Scientist: The target is an HPr family phosphocarrier protein from a Planctomycetaceae bacterium: MSVSMGKSQTETRSVELCLEQGLHLRVCSLLVSIVTPFDGSVKISHQDRTADATSMFELLQLVALKGAVLEIEANGNDPTSVIDQIEEVLSGKREY

The starting binder is this nanobody: QVQLQESGGGLVQPGGSLRLSCAASGSTDGINLTGWYRQDPGKGRELVALIFDDGDISYAGSVKGRFTISRDNAKNTVYLEMSSLKPEDTAVYYCNAMIEDEYFVTRHFWGQGTQVTVSS

A model of the two together, with the target as the first chain:
Amino acid sequence: MSVSMGKSQTETRSVELCLEQGLHLRVCSLLVSIVTPFDGSVKISHQDRTADATSMFELLQLVALKGAVLEIEANGNDPTSVIDQIEEVLSGKREY
Amino acid sequence: QVQLQESGGGLVQPGGSLRLSCAASGSTDGINLTGWYRQDPGKGRELVALIFDDGDISYAGSVKGRFTISRDNAKNTVYLEMSSLKPEDTAVYYCNAMIEDEYFVTRHFWGQGTQVTVSS
Repeated sequence: MSVSMGKSQTETRSVELCLEQGLHLRVCSLLVSIVTPFDGSVKISHQDRTADATSMFELLQLVALKGAVLEIEANGNDPTSVIDQIEEVLSGKREY
Repeated sequence: QVQLQESGGGLVQPGGSLRLSCAASGSTDGINLTGWYRQDPGKGRELVALIFDDGDISYAGSVKGRFTISRDNAKNTVYLEMSSLKPEDTAVYYCNAMIEDEYFVTRHFWGQGTQVTVSS
């Protein structure tokens, strides 16, 4: 039995990509940094492509431009918090 | 290959200030970014502040305006200056360095953590 005594939950959310340069290298690095310590898994999908959000290569391969609707799925402990942070980046609310 | 050592944590009153340091040693070439994370008991680590190799910076909304990340390249050290501290800033703070290789594989190196406690 490998289920944690913590609350393992699944949450999904659709987020519009508002960044002028789309899902480019700098943004993917920021997303990886947000997701890396998350106790669980995060997947981001664009149309028929799905990326493990800990993988720079897979995120770049989503080929998501400004206006793309991305589906975020987080499964783990406190998925709402990690999705909120991801949405903050994608919506352009996190300054850099 | 990269070793990170945090220091500067402690007990401070609400409204107070602390400066955390993250000294990097070992094979530090190729570090793409360095970040500060924090962790409450029973929760995952949350990204607080990030500095890229070209000097660009990102902060979590909860600390923007109160925390400042900076880097001293001569000392291979990244700092987190925390001001206007609140009880909710109480956590173990971790430093992390990320290296991306030519195959887009990222590697993360963590420090051991330093405790920050904000209480009256």

Where do they meet, numbering each chain sequentially rather than by an antibody scheme?

Colleague: On a mostly helical surface. The binder's CDR2 places F52, D54 and D56 around target R26, with L50 and S58 against target L30. Its CDR3 covers the target's hydrophobic M56, F57 and L60 and hydrogen-bonds to T36. Framework residues Y37, R45 and W110 gather around target P37. All the structures and effects we discuss are predictions, untested by experiment.

Scientist: The first round is D53→S. What does that aspartate do?

Colleague: It sits in CDR2 without a steady target contact. Predicted binding is about the same, so the starting design stays. Serine finds no lasting partner either, which suggests that this charge contributes little to the interface.

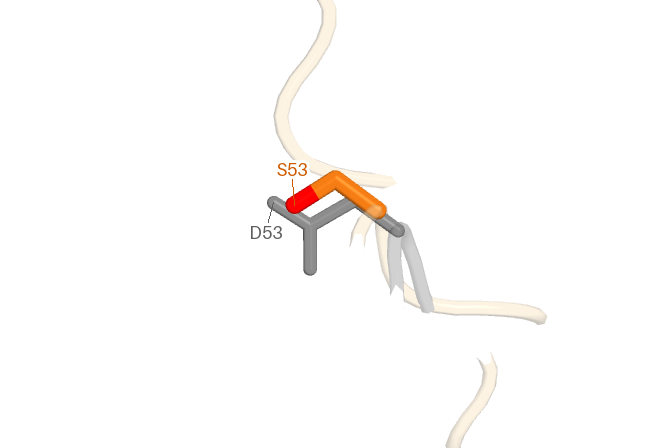
D53→S, with the old side chain gray and the new one orange; target residues, blue in close-ups, are too distant to appear here. Only one of the repeated predictions is pictured each time, with dashes for its possible hydrogen bonds; the text counts only contacts that most of the models share.

Scientist: And next door, D54→N?

Colleague: Binder D54 forms a salt bridge with target R26. The variant is predicted to bind far worse and cannot be placed reliably on the target. Asparagine is similar in size but neutral, so the negative charge is probably what matters.

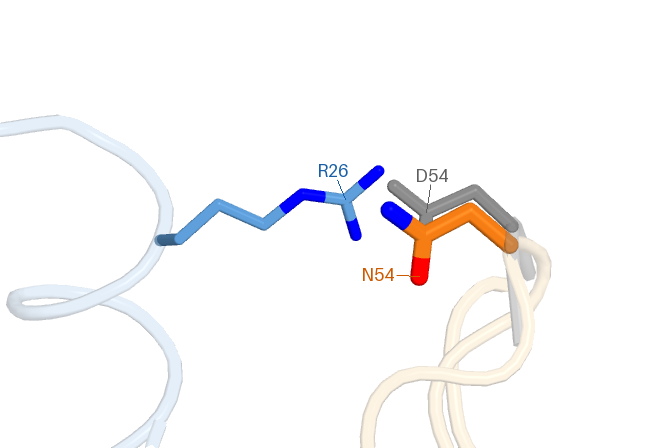
D54→N beside target R26.

Scientist: What about S58→T + Y59→S in CDR2?

Colleague: S58 rests against target L30, while Y59 only grazes target R94 and E95. The pair scores below the starting design. T58 trades the L30 contact for one with target Y96 and a hydrogen bond to the E95 backbone, and S59 just brushes E95 and Y96. The new contacts don't explain the decline, and either edit could be responsible.

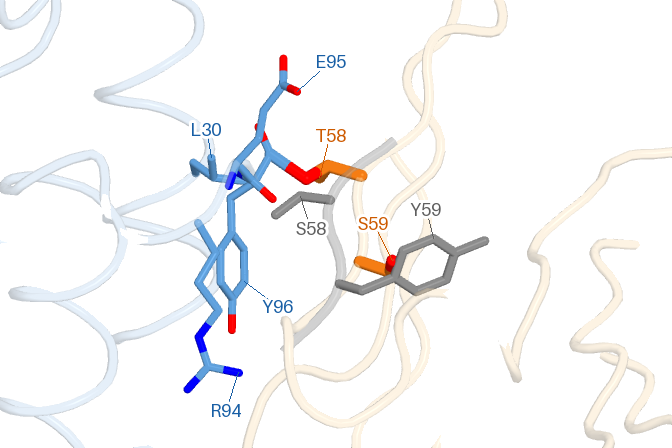
S58→T + Y59→S with target L30, R94, E95 and Y96.

Scientist: How does L50→I fare?

Colleague: This CDR2 leucine lies against target L30 and S33. With isoleucine, predicted binding is far stronger, making this the best design so far. I50 touches those residues only lightly, but the backbone of binder G61 gains a hydrogen bond to target E88. Moving the side chain's branch closer to the backbone may let the nanobody settle differently, since the local contacts alone don't account for the gain.

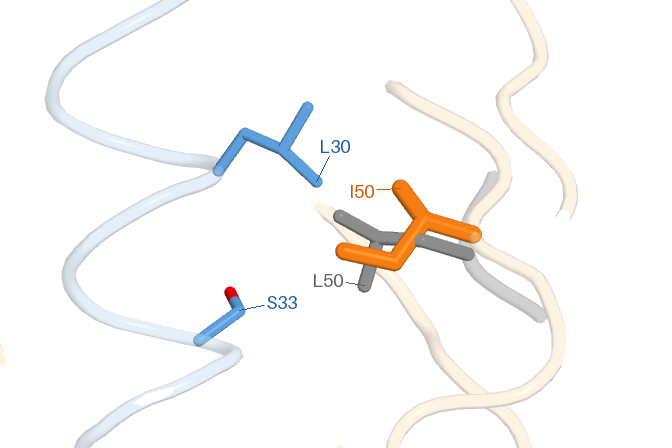
L50→I with target L30 and S33.

Scientist: With I50 carried forward, what does S58→T do alone?

Colleague: In this design, S58 contacts target L30 and hydrogen-bonds to R94 and the backbone of E95. The threonine variant is expected to be a weaker binder. It keeps the L30 contact but loses both hydrogen bonds, perhaps because its extra methyl group turns the hydroxyl away from those partners.

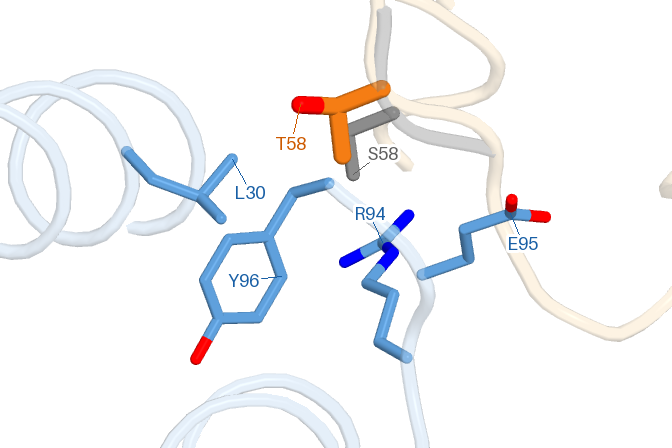
S58→T with target L30, R94, E95 and Y96.

Scientist: Over in CDR3, what happens with E100→D + F104→Y?

Colleague: E100 skims target L25, S29 and M56, and F104 sits against target L25 and L60. Predicted binding is much weaker, with no dependable arrangement of the complex. Tyrosine may push a hydroxyl into a hydrophobic patch, or the shorter acid may sit badly. This round cannot separate the two.

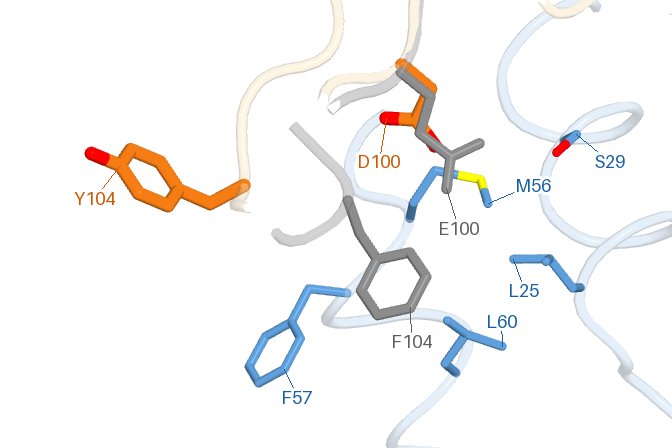
E100→D + F104→Y laid onto the earlier design's pose, with target L25, S29, M56, F57 and L60.

Scientist: And D54→Y + I57→V in CDR2?

Colleague: D54 has its salt bridge to target R26, while I57 makes only glancing contact with target E95 and Y96. This scores far below the best design so far, and its position on the target is uncertain. Losing the acid is a plausible cause, given D54→N, although the valine could contribute too.

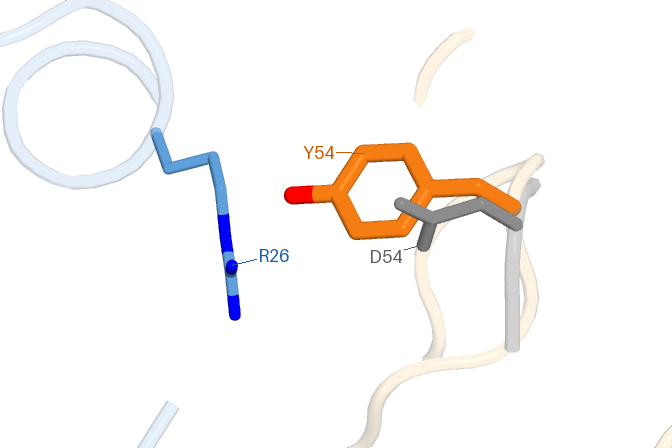
The D54→Y edit beside target R26.

Scientist: What does S58→G do?

Colleague: It removes the side chain of the serine that meets target L30, R94 and E95. The design is predicted to bind much worse, and no clear binding geometry emerges. Glycine has no hydroxyl to offer and makes the backbone more flexible, and either might unsettle this edge of the interface.

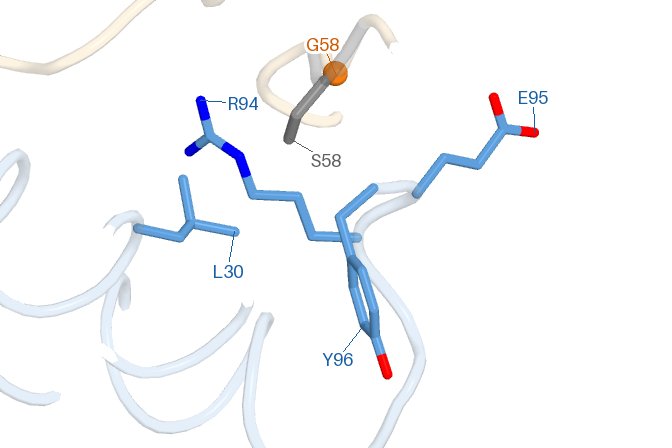
S58→G laid onto the earlier design's pose, with target L30, R94, E95 and Y96.

Scientist: How about F104→V?

Colleague: The phenylalanine ring lies against target L25 and L60. Valine is expected to make a far weaker binder, with no trustworthy placement from which to read contacts. It is still hydrophobic, so this patch probably also needs the reach or broad face of the ring.

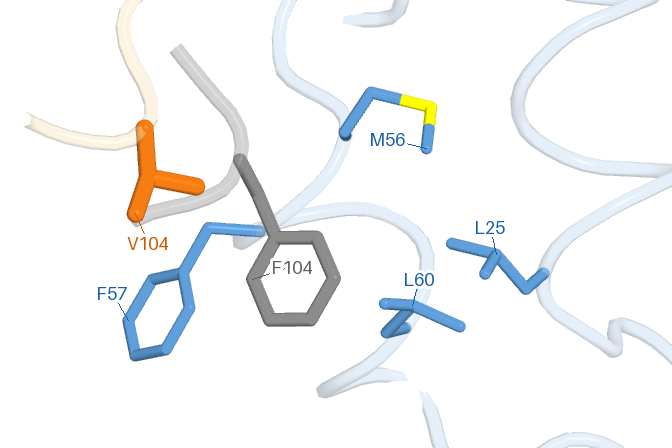
F104→V with target L25, M56, F57 and L60.

Scientist: What comes of S58→K?

Colleague: Again the edit replaces the serine that touches target L30 and hydrogen-bonds to R94 and E95. Predicted binding falls sharply, and the complex is poorly defined. A long, positively charged lysine could both crowd the site and repel target R94.

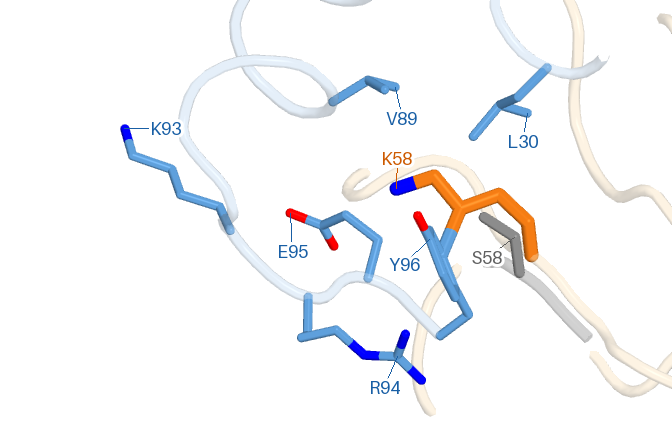
S58→K with target L30, V89, K93, R94, E95 and Y96.

Scientist: And F104→E?

Colleague: That swaps the ring resting on target L25 and L60 for an acid. The variant scores far below the best design so far and has no convincing docked position. Burying a carboxylate against leucines would strip away its water without supplying a partner, which likely contributes to the loss.

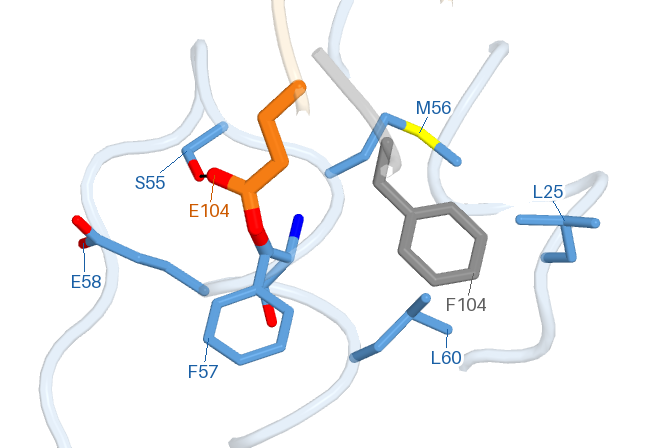
F104→E with target L25, S55, M56, F57, E58 and L60.

Scientist: What about S58→D?

Colleague: The serine sits against target L30, with its hydrogen bonds to R94 and the E95 backbone. Aspartate is predicted to bind better, and this becomes the best design so far. D58 keeps the L30 contact and forms a salt bridge with R94, while binder K64 gains a hydrogen bond to that arginine's backbone. A short acid seems to complement the positive charge without crowding it.

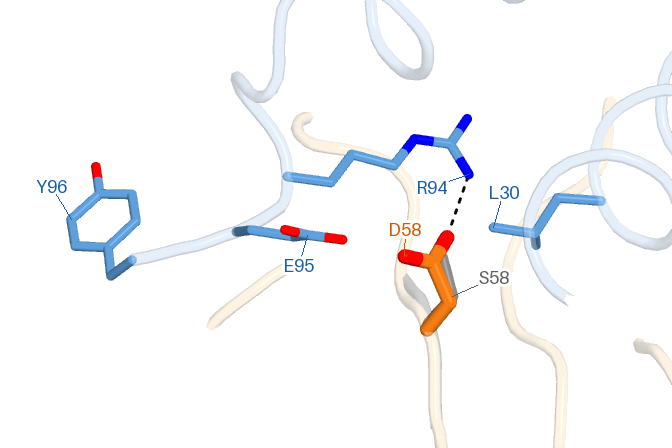
S58→D with target L30, R94, E95 and Y96.

Scientist: Building on I50 and D58, how does F52→E + H108→N do?

Colleague: F52 in CDR2 leans on target R26, and H108 in CDR3 both touches and hydrogen-bonds to target T36. Predicted binding is far weaker, leaving the new contacts unknown. An acid near arginine can be attractive, but it cannot reproduce a ring's flat surface, and asparagine may fall short of T36. Neither edit can be blamed alone.

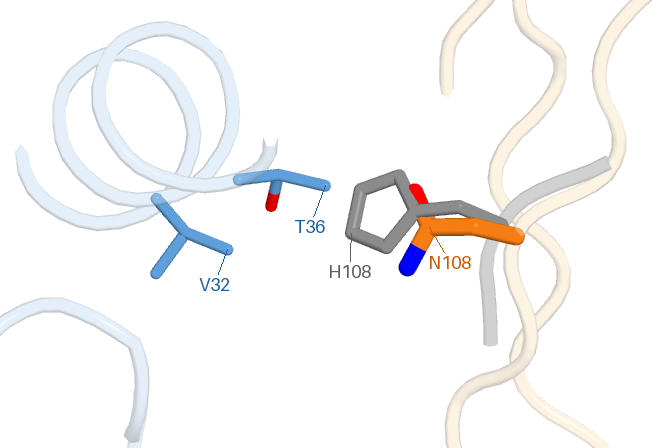
H108→N laid onto the earlier design's pose, with target V32 and T36.

Scientist: And the round with L33→A + E100→I?

Colleague: Binder L33 in CDR1 only brushes target S29 and S33, and E100 is similarly loose against target L25, S29 and M56. The result is expected to be a stronger binder, so both edits are kept. A33 has no steady contact, while I100 settles against target M56. Binder F104 also gains contact with M56, T106 with target V32, and K64 with target Y96. A hydrophobic side chain plausibly suits the methionine better than an acid does, but the smaller residue at binder position 33 may help as well.

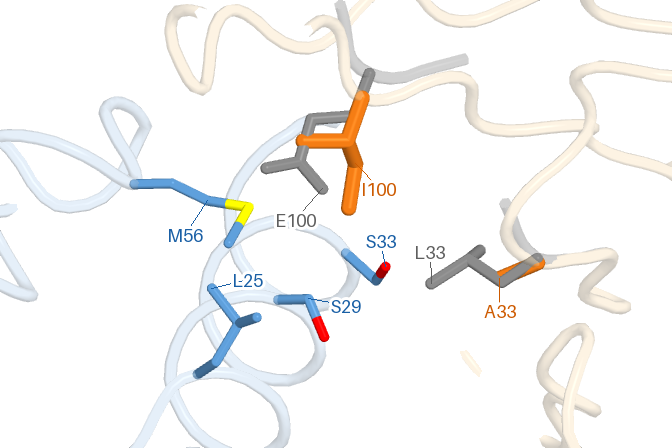
L33→A + E100→I with target L25, S29, S33 and M56.

Scientist: From that design, what does F52→L do?

Colleague: F52 now lies against both target R26 and L30. The leucine variant is predicted to bind far worse and cannot be positioned with confidence. Hydrophobicity alone appears insufficient here. An aromatic face can interact favorably with arginine's positive charge, and leucine has none.

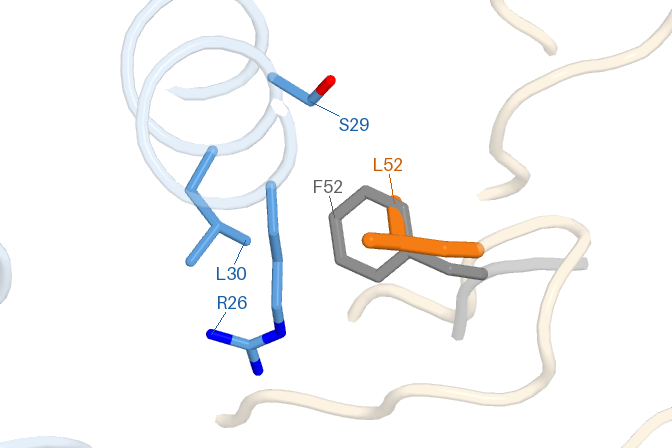
F52→L with target R26, S29 and L30.

Scientist: What happens with D58→S, restoring the original residue?

Colleague: D58 touches target L30 and pairs with the charge of R94. Predicted binding is essentially unchanged, so D58 stays. Serine contacts target L30 and Y96 and hydrogen-bonds to R94 and the E95 backbone. Binder L47 gains contact with R94, and its backbone hydrogen-bonds to target Q85 and R94, while binder K64 loses its links to R94 and Y96. These exchanges may balance out, so aspartate's earlier advantage seems to depend on the surrounding design.

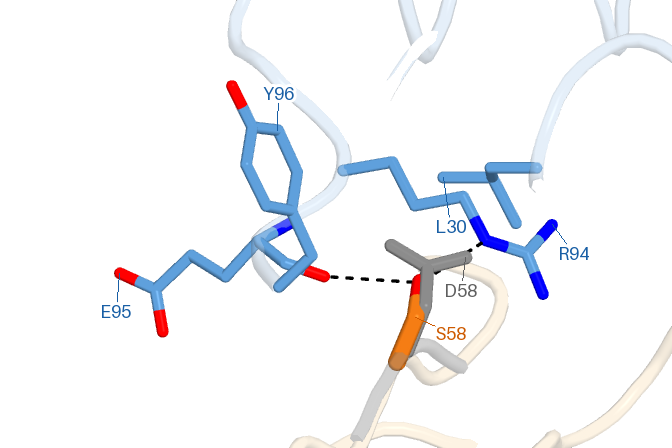
D58→S with target L30, R94, E95 and Y96.

Scientist: How does D53→W turn out?

Colleague: In this design, D53 just grazes target R26. Tryptophan scores below the best design so far. It too only grazes R26, so the contacts don't explain the drop, though its bulk might disturb the loop carrying binder F52 and D54.

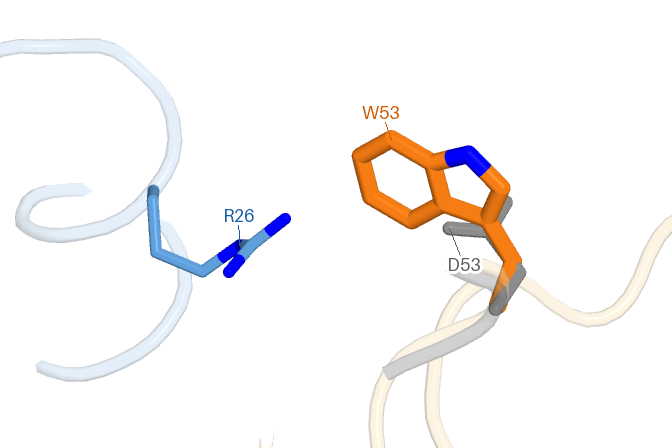
D53→W beside target R26.

Scientist: And D53→I?

Colleague: Starting from the same faint contact with target R26, this is predicted to bind about as well, and D53 is retained. Isoleucine makes no steady contact. As with serine, the position seems to tolerate a change without gaining from it.

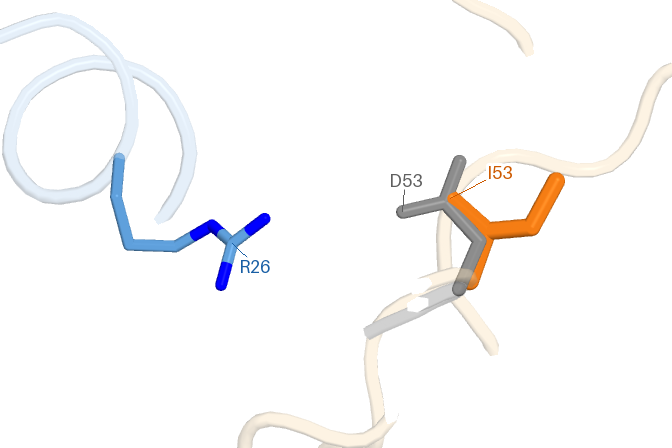
D53→I beside target R26.

Scientist: Which design is best overall?

Colleague: The one carrying L33→A + L50→I + S58→D + E100→I. It is predicted to bind far better than the start, with a confidently modelled interface. Its sequence is: QVQLQESGGGLVQPGGSLRLSCAASGSTDGINATGWYRQDPGKGRELVAIIFDDGDIDYAGSVKGRFTISRDNAKNTVYLEMSSLKPEDTAVYYCNAMIIDEYFVTRHFWGQGTQVTVSS

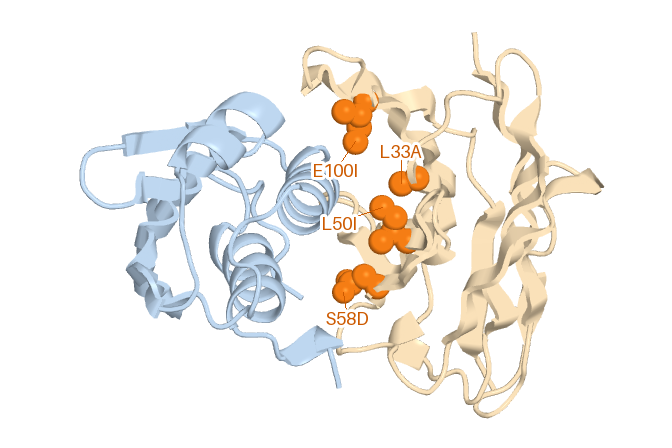
The final complex, with the target pale blue, the binder pale orange and the side chains that differ from the start as orange spheres.

Scientist: So what does this target want from a binder?

Colleague: Around target R26, the predictions favor an aromatic ring and negative charge, supplied by binder F52 and D54. Binder D56 also forms a salt bridge there, though no round varies it. Near target L30 and R94, they favor a short polar residue at binder position 58, either aspartate or serine. Isoleucine is strongly preferred to leucine at position 50, despite its lighter contact.

For the target's hydrophobic patch of L25, M56, F57 and L60, they favor binder F104, with I100 nearby, although I100 is supported only in combination with A33. Binder H108 meets target T36, Y37 hydrogen-bonds to the backbone of target S33, and Y37, R45 and W110 surround target P37. These contacts appear in both the starting and final designs, but no round isolates their value.

The predictions argue against removing the binder's charge at 54, replacing the rings at 52 or 104 with smaller aliphatic side chains, or putting an acid at 104. They also disfavor glycine, threonine or lysine at 58, and tryptophan at the otherwise tolerant position 53.